An antibody Fv against a bacterial Rieske domain-containing protein

The starting design is an antibody Fv that sits with both variable domains against a bacterial Rieske domain-containing protein, VH mainly on strands of the target and VL mainly on the adjoining loops. All structures and outcomes described here are computed predictions, and binding has not been measured.

Target sequence: MPNAAFMFVKLASQSELPAEGEAKEFALGDKVICVANVNGVISAIDNVCLHRGGPLGQGTIEGDKLVCPWHGWQWDPKTGQAAHNPAAKLAIYPLKIENGEVMIEV

Starting design: VH: QVQLVQSGAEVKKPGASVKVSCKASGYTFTDYAMHWVRQAPGQGLEWMGRIKPRNGNTKYAPRLQDRVTMTRDTSTSTVYMELSSLRSEDTAVYYCARSKEPSLLYWGQGTTVTVSS VL: DVVMTQSPLSLPVTLGQPASISCKSSQSTGPDDGYASLNWFQQRPGQSPRRLIYWVSILDSGVPDRFSGSGSGTDFTLKISRVEAEDVGVYYCMQFWLMMFTFGQGTRLEIK

Predicted structure:
Amino acid sequence: MPNAAFMFVKLASQSELPAEGEAKEFALGDKVICVANVNGVISAIDNVCLHRGGPLGQGTIEGDKLVCPWHGWQWDPKTGQAAHNPAAKLAIYPLKIENGEVMIEV
Amino acid sequence: QVQLVQSGAEVKKPGASVKVSCKASGYTFTDYAMHWVRQAPGQGLEWMGRIKPRNGNTKYAPRLQDRVTMTRDTSTSTVYMELSSLRSEDTAVYYCARSKEPSLLYWGQGTTVTVSS
Amino acid sequence: DVVMTQSPLSLPVTLGQPASISCKSSQSTGPDDGYASLNWFQQRPGQSPRRLIYWVSILDSGVPDRFSGSGSGTDFTLKISRVEAEDVGVYYCMQFWLMMFTFGQGTRLEIK
């Protein structure tokens, strides 16, 4: 069996990506992945805000930060770090686009 | 420097509509939501709703959602708030405020709307 | 929906004395870690509101350090260590929840 640590899996088609300044939720098995588009840079992170579990993909992008829709914690989607609590970090997922498909490594 | 400049005072009769504008400058207009907050004479602040200028997506306070419409014109960096079926209790100062979520950082000068028969 | 309750609604204070304003939310703002979405605004007579404090306790730029904020969960406090004449106005707490803002009803601070 291939080593799963190096496997990219299809998350979505490229046409489903969020527009610049938006974030979106994507299902992957029993996980939900947040994909954010900040200034044309696409990032994939955990969808569950570490504060109280808010759904980050339903949030908003303001400036270069993803804002949780529940209590407004701000997250850097490139690093997974919370702006006001640097010890809080979400998992980030390497992402690439191949042949019109968005692939992430989980 | 961020500036929010609102349109001038309005006097309206009950049943009419009003449309207040808020012109933004000093930042990337499409990067931040614009909110509307009103204040009746001698009363507190009431959040009315917000618009995301990039896509025009809106969210309105439930008490006003049947009467409020927010729009924007990205070419002029301007948002608009329209309130229909005006009543005397809609007499208020109407403010636009630019978000820095989870907060409101920059405020317009306010627009007085008077509804009287 | 969220209801923010301030007390007192009217607060006469002698110059130089401390002032304290309470804000209670019907919606918990999360764990007791100081990172709740609770804000304080000042509105001086005839002016637009001005943000003083965000994230419960972080002073906005240019706000004097005689202002402080504290609290967690549903209970929050704005304090002025020594009231000055320029502090006259109405103070509002505000909470962010589900992409909406809710204001408290305001506390009118006056010099007696």

Numbering is sequential along each chain, not by an antibody scheme. Binder residues carry the prefix VH or VL, and unprefixed residues belong to the target. CDR-H1 and CDR-H3 converge on E62, while CDR-H2 lies against E20 to E22. CDR-L3 covers P69 to G72, pairing its backbone with that of P69 and W70, and CDR-L1 and CDR-L2 meet the rings of H71, W73 and H84. Each variant is compared with the baseline, the best design up to that point.

1. VH P102S replaces a CDR-H3 proline that rests on G72. The variant ranks better and becomes the baseline. The serine stays against G72 and hydrogen-bonds to its backbone and to Q74, while its own backbone bonds to E62. Nearby, VH A33 loses its bond to E62, and VH E101 no longer crowds that like-charged residue. Proline has neither a backbone NH nor a hydroxyl, so the gain probably comes from supplying donors to this polar patch.

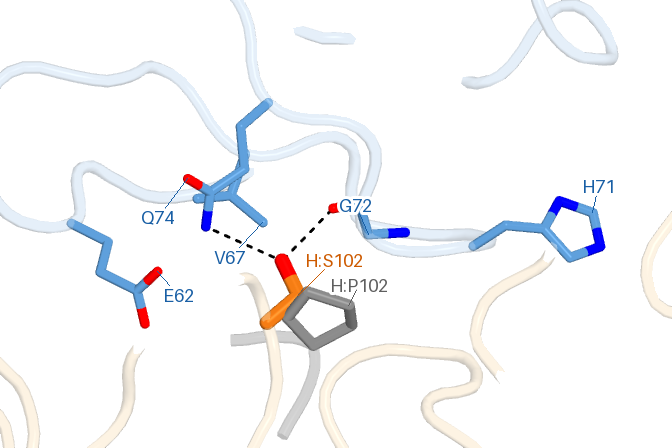
VH P102S beside target E62, G72 and Q74, with the old side chain in gray, the new one in orange and target residues in blue. Dashes in these pictures mark polar contacts in a single prediction; some don't hold up in repeat predictions, and the text doesn't count them.

2. VH S102N/VL T29L changes that serine, with its bonds to E62, G72 and Q74, and a CDR-L1 threonine whose backbone bonds to H51. This pair ranks far worse, and the Fv can no longer be placed reliably on the target. Asparagine may be too large for the serine's site, although this variant alone cannot separate the mutations.

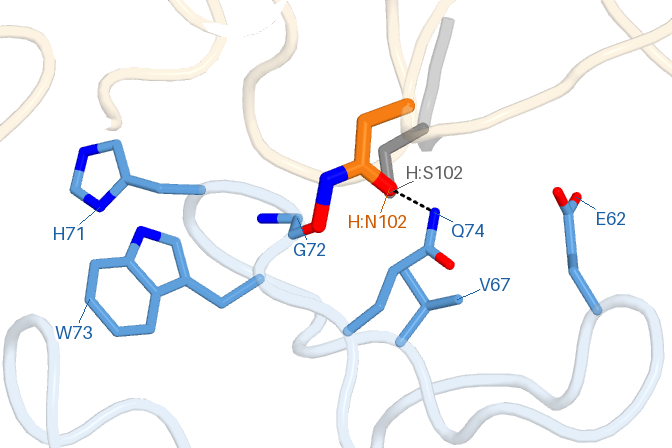
VH S102N with target E62, G72, W73 and Q74.

3. VL T29V/F96G alters the same threonine near H51, together with a CDR-L3 phenylalanine lying across P69, W70, H71 and G72. The result ranks far worse, with no dependable model of the complex. Glycine removes the whole ring and loosens the backbone, making the loss of VL F96 the likelier cause.

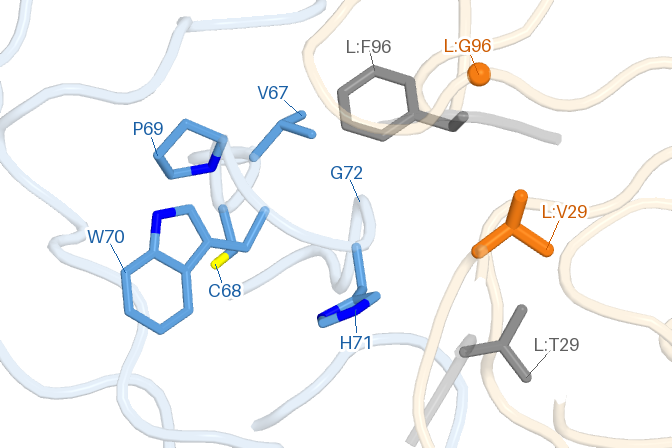
VL T29V/F96G with the target segment from V67 to G72.

4. VL Y35K puts lysine in place of a CDR-L1 tyrosine that lies against W73, H84 and N85 and bonds to W73 through its backbone. It ranks worse than the baseline. The lysine only grazes W73 and H84; in addition, VH E101 and VH S102 lose their backbone bonds to E62, and VH S102 its bond to Q74. A flexible, charged chain seems a poor substitute for a flat ring against these aromatic residues.

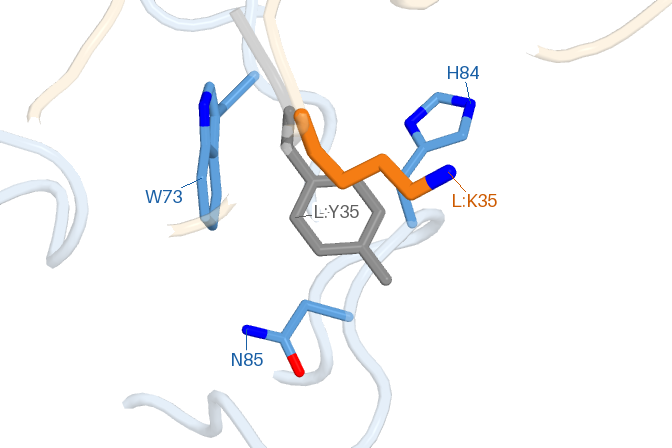
VL Y35K beside target W73, H84 and N85.

5. In VL T29N/W55K, the threonine bonded to H51 changes along with the CDR-L2 tryptophan that contacts G72, W73 and H84. The variant ranks far worse, and its placement is too uncertain for contacts to be read. Trading a broad ring for a charge beside W73 and H84 is plausibly costly, but VL T29N may contribute.

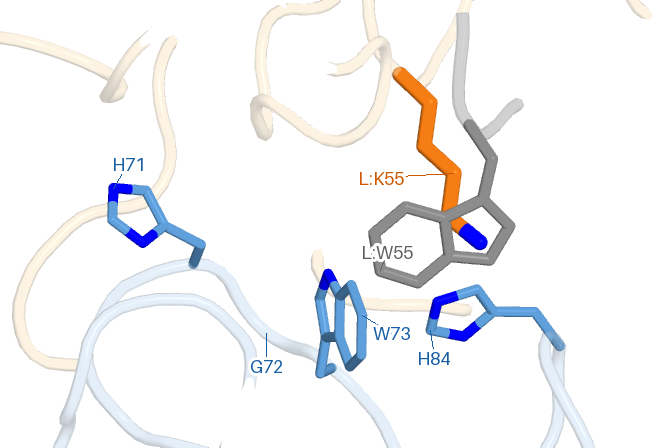
VL W55K with target H71, G72, W73 and H84.

6. VL Y35N/W55T exchanges both rings that meet W73 and H84 for small polar side chains. Against the baseline, it ranks worse. VL N35 keeps the backbone bond to W73 and still contacts W73 and H84, but VL T55 scarcely reaches H84. The same CDR-H3 bonds disappear as in variant 4, suggesting that bulk on the VL side helps to seat VH.

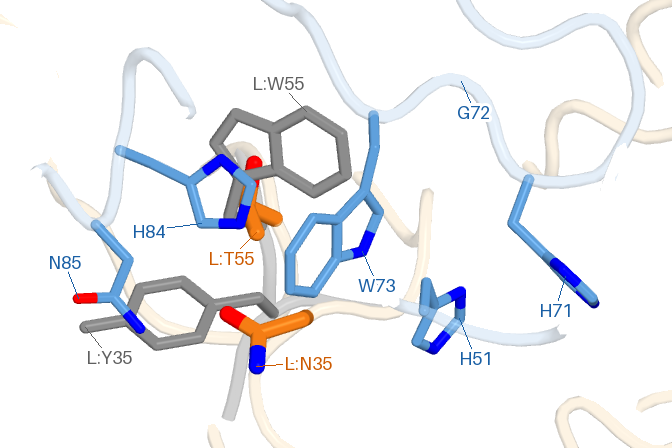
VL Y35N/W55T among target G72, W73, H84 and N85.

7. VH E101D shortens a CDR-H3 glutamate whose backbone bonds to E62. The variant ranks better, and the mutation is carried forward. Aspartate makes the same bond, so the contacts do not explain the gain. One possibility is that a shorter side chain keeps its negative charge away from E62 more easily.

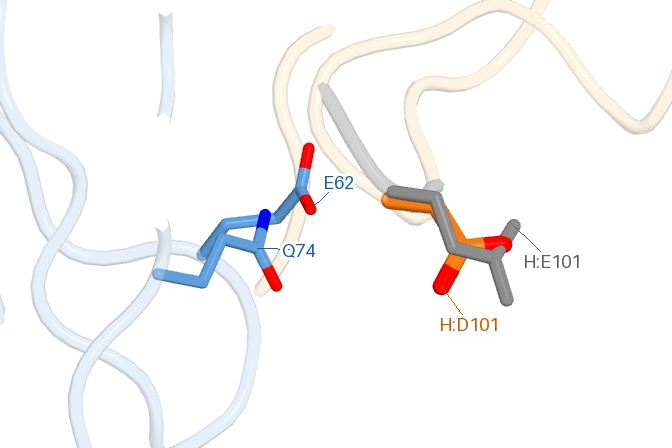
VH E101D beside target E62 and Q74.

8. VH R54K/VL D33Y replaces a CDR-H2 arginine salt-bridged to E20 and a CDR-L1 aspartate hydrogen-bonded to H51. Together they rank far worse. The lysine still touches E20 but forms no salt bridge, and the tyrosine merely brushes H51 and W73. VH K52 gains a bond to the G21 backbone, while VH D101 loses its bond to E62. Giving up polar anchors in both domains probably accounts for the fall, in unknown shares.

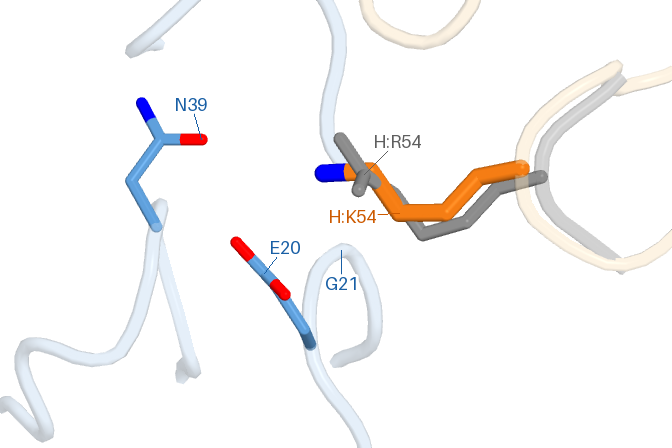
VH R54K with target E20, G21 and N39.

9. VH K100L/D101Y changes a CDR-H3 lysine in marginal contact with E62 and the aspartate whose backbone bonds to it. This variant ranks worse. The tyrosine keeps that bond and spreads over E62, K65, V67 and Q74, while the leucine remains peripheral. VH A33 gains a backbone bond to E62 and VH K52 a salt bridge to E22, but VH Y32 leaves G63 and VH S102 loses its bonds to E62 and Q74. The added contacts apparently do not repay the disturbance around the serine.

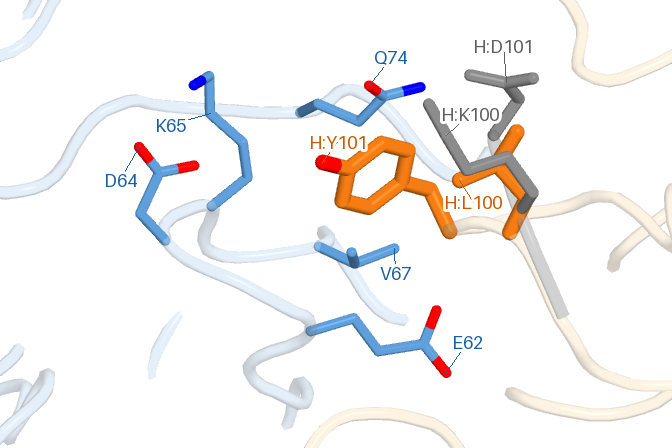
VH K100L/D101Y near target E62, K65, V67 and Q74, with the old binder laid onto the new pose.

10. VL Y35F/S37V removes the hydroxyl of the tyrosine lying on W73, H84 and N85, and replaces a CDR-L1 serine bonded to the H71 backbone. The pair ranks better, and both mutations join the baseline. VL F35 rests on W73 and H84 without the former backbone bond, and VL V37 sits against G72 and W73. VL W55 gives up G72 and W73 for A83, VL F96 extends to V67, and VH S99 closes on E62. Nonpolar packing appears to suit this patch more than the lost hydrogen bonds did, though neither mutation can be credited alone.

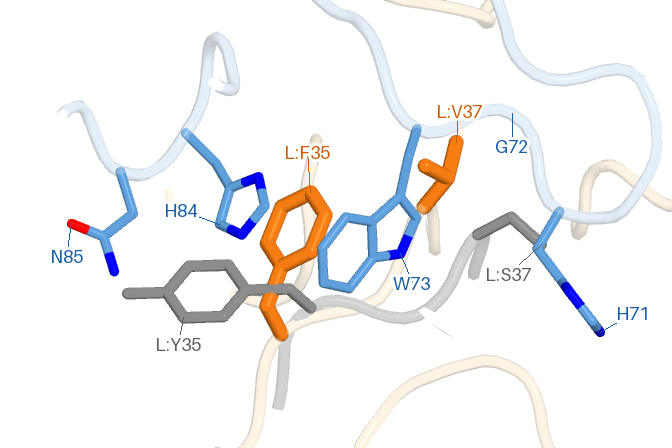
VL Y35F/S37V with target H71, G72, W73 and H84.

11. VL W97H/M99Y alters CDR-L3, where the tryptophan covers W70 and H71 and the methionine lies along G59, T60 and P69. The combination ranks worse. Histidine retains only H71, tyrosine keeps only the packing and backbone pairing with P69, and VL F96 loses V67. The smaller ring probably cannot span W70 and H71, and a rigid tyrosine may follow the surface less well than methionine.

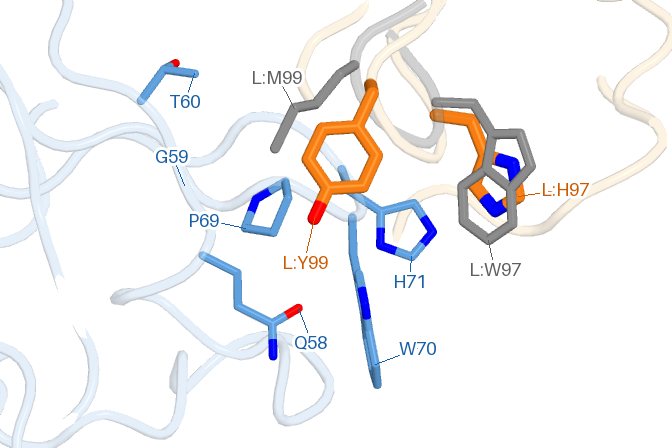
VL W97H/M99Y beside target G59, T60, P69, W70 and H71.

12. VH K52L/VL T29V makes two fringe residues nonpolar: a CDR-H2 lysine just reaching T60, and the threonine that now only skims H51 and H71. Ranking better, this variant becomes the baseline. The new side chains are as peripheral as the old, and VH S99 loses its packing against E62, so the contacts leave the gain unexplained. That valine is accepted here supports VL F96G as the main liability in variant 3.

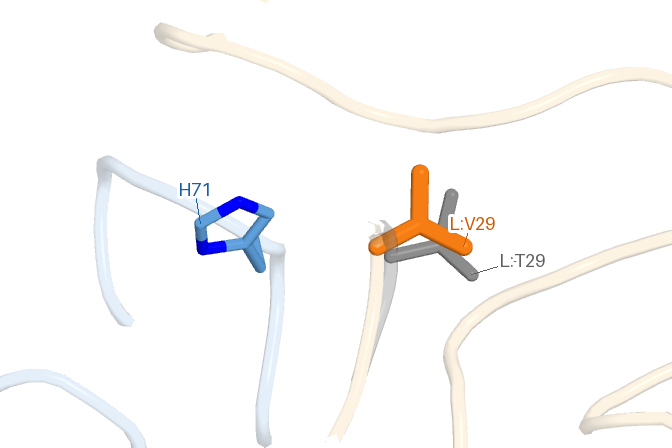
VL T29V near target H71.

13. VH S102N, now on its own, replaces the serine that bonds to E62, G72 and Q74. It ranks far worse, and no reliable arrangement of the complex emerges. This mutation could therefore account for variant 2 without VL T29L. Asparagine can form hydrogen bonds, so its size or geometry is the likely difficulty.

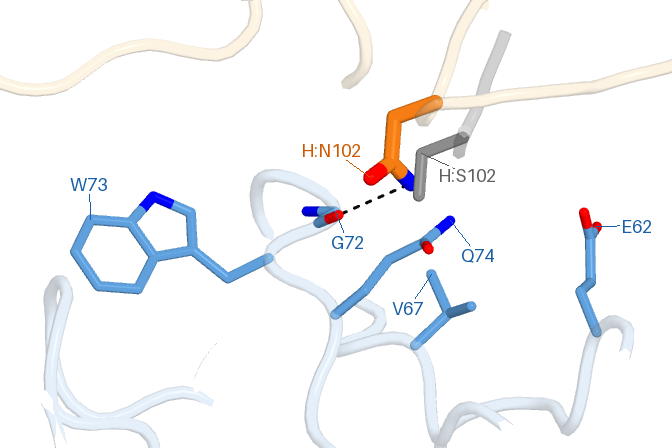
VH S102N among target E62, V67, G72, W73 and Q74.

14. VH S102Q places a longer, more flexible amide at the same site between E62, G72 and Q74. This too ranks far worse and leaves the position of the Fv unresolved. Added reach does not seem to help, consistent with a tight space that accommodates a hydroxyl but not an amide.

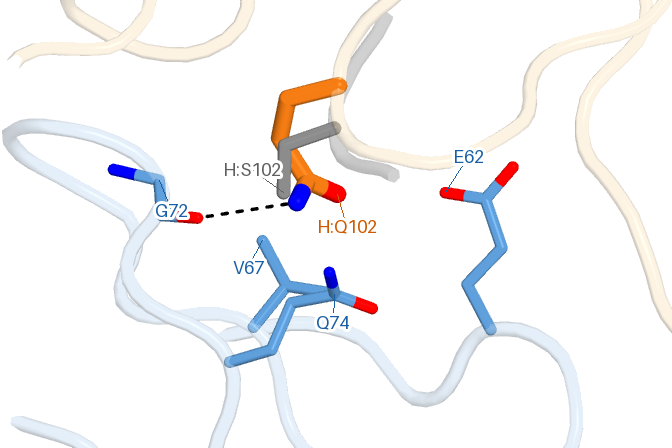
VH S102Q with target E62, V67, G72 and Q74.

15. VH K100R/VL F96Y changes the lysine, whose backbone bonds to E62 in this baseline, and the phenylalanine covering V67 and P69 to G72. The variant ranks far worse. The tyrosine keeps the ring's contacts and adds a bond to the C68 backbone, whereas the arginine loses the bond to E62 and hardly meets it. That loss or the cost of burying a hydroxyl may be responsible, but the contacts do not readily explain so large a fall.

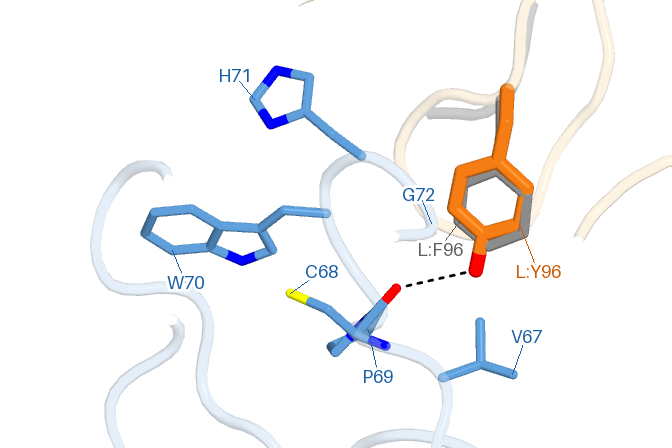
VL F96Y against the target segment from V67 to G72.

The best design overall is variant 12, which carries VH K52L/E101D/P102S and VL T29V/Y35F/S37V. It ranks far better than the starting design, and its interface is predicted with confidence.

Final design: VH: QVQLVQSGAEVKKPGASVKVSCKASGYTFTDYAMHWVRQAPGQGLEWMGRILPRNGNTKYAPRLQDRVTMTRDTSTSTVYMELSSLRSEDTAVYYCARSKDSSLLYWGQGTTVTVSS VL: DVVMTQSPLSLPVTLGQPASISCKSSQSVGPDDGFAVLNWFQQRPGQSPRRLIYWVSILDSGVPDRFSGSGSGTDFTLKISRVEAEDVGVYYCMQFWLMMFTFGQGTRLEIK

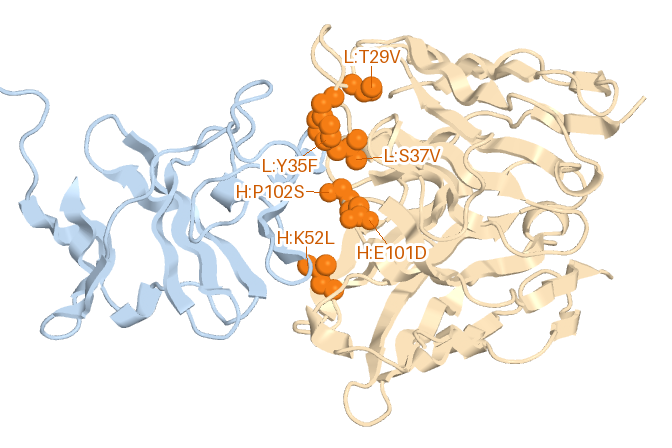
The whole final complex, with the target in pale blue, the binder in pale orange and side chains that differ from the start as orange spheres.

On the VH side, the predictions favor a compact polar fit. VH S99 and the backbone of VH 100 to 102 hydrogen-bond to E62, and serine at VH 102, which also reaches G72 and Q74, is preferred to proline and strongly preferred to either amide. Aspartate is favored over glutamate at VH 101. The best design also keeps VH R54 for its salt bridge to E20 and VH N55 for its bond to E22.

On the VL side, the predictions favor aromatic and nonpolar cover: VL F96, VL W97 and VL M99 over P69 to G72, with the CDR-L3 backbone paired to the target's, and VL F35, VL V37 and VL W55 around W73 and H84. They argue against replacing these rings with charged or small side chains, enlarging VH 102, or adding contacts at the expense of the CDR-H3 hydrogen bonds to E62.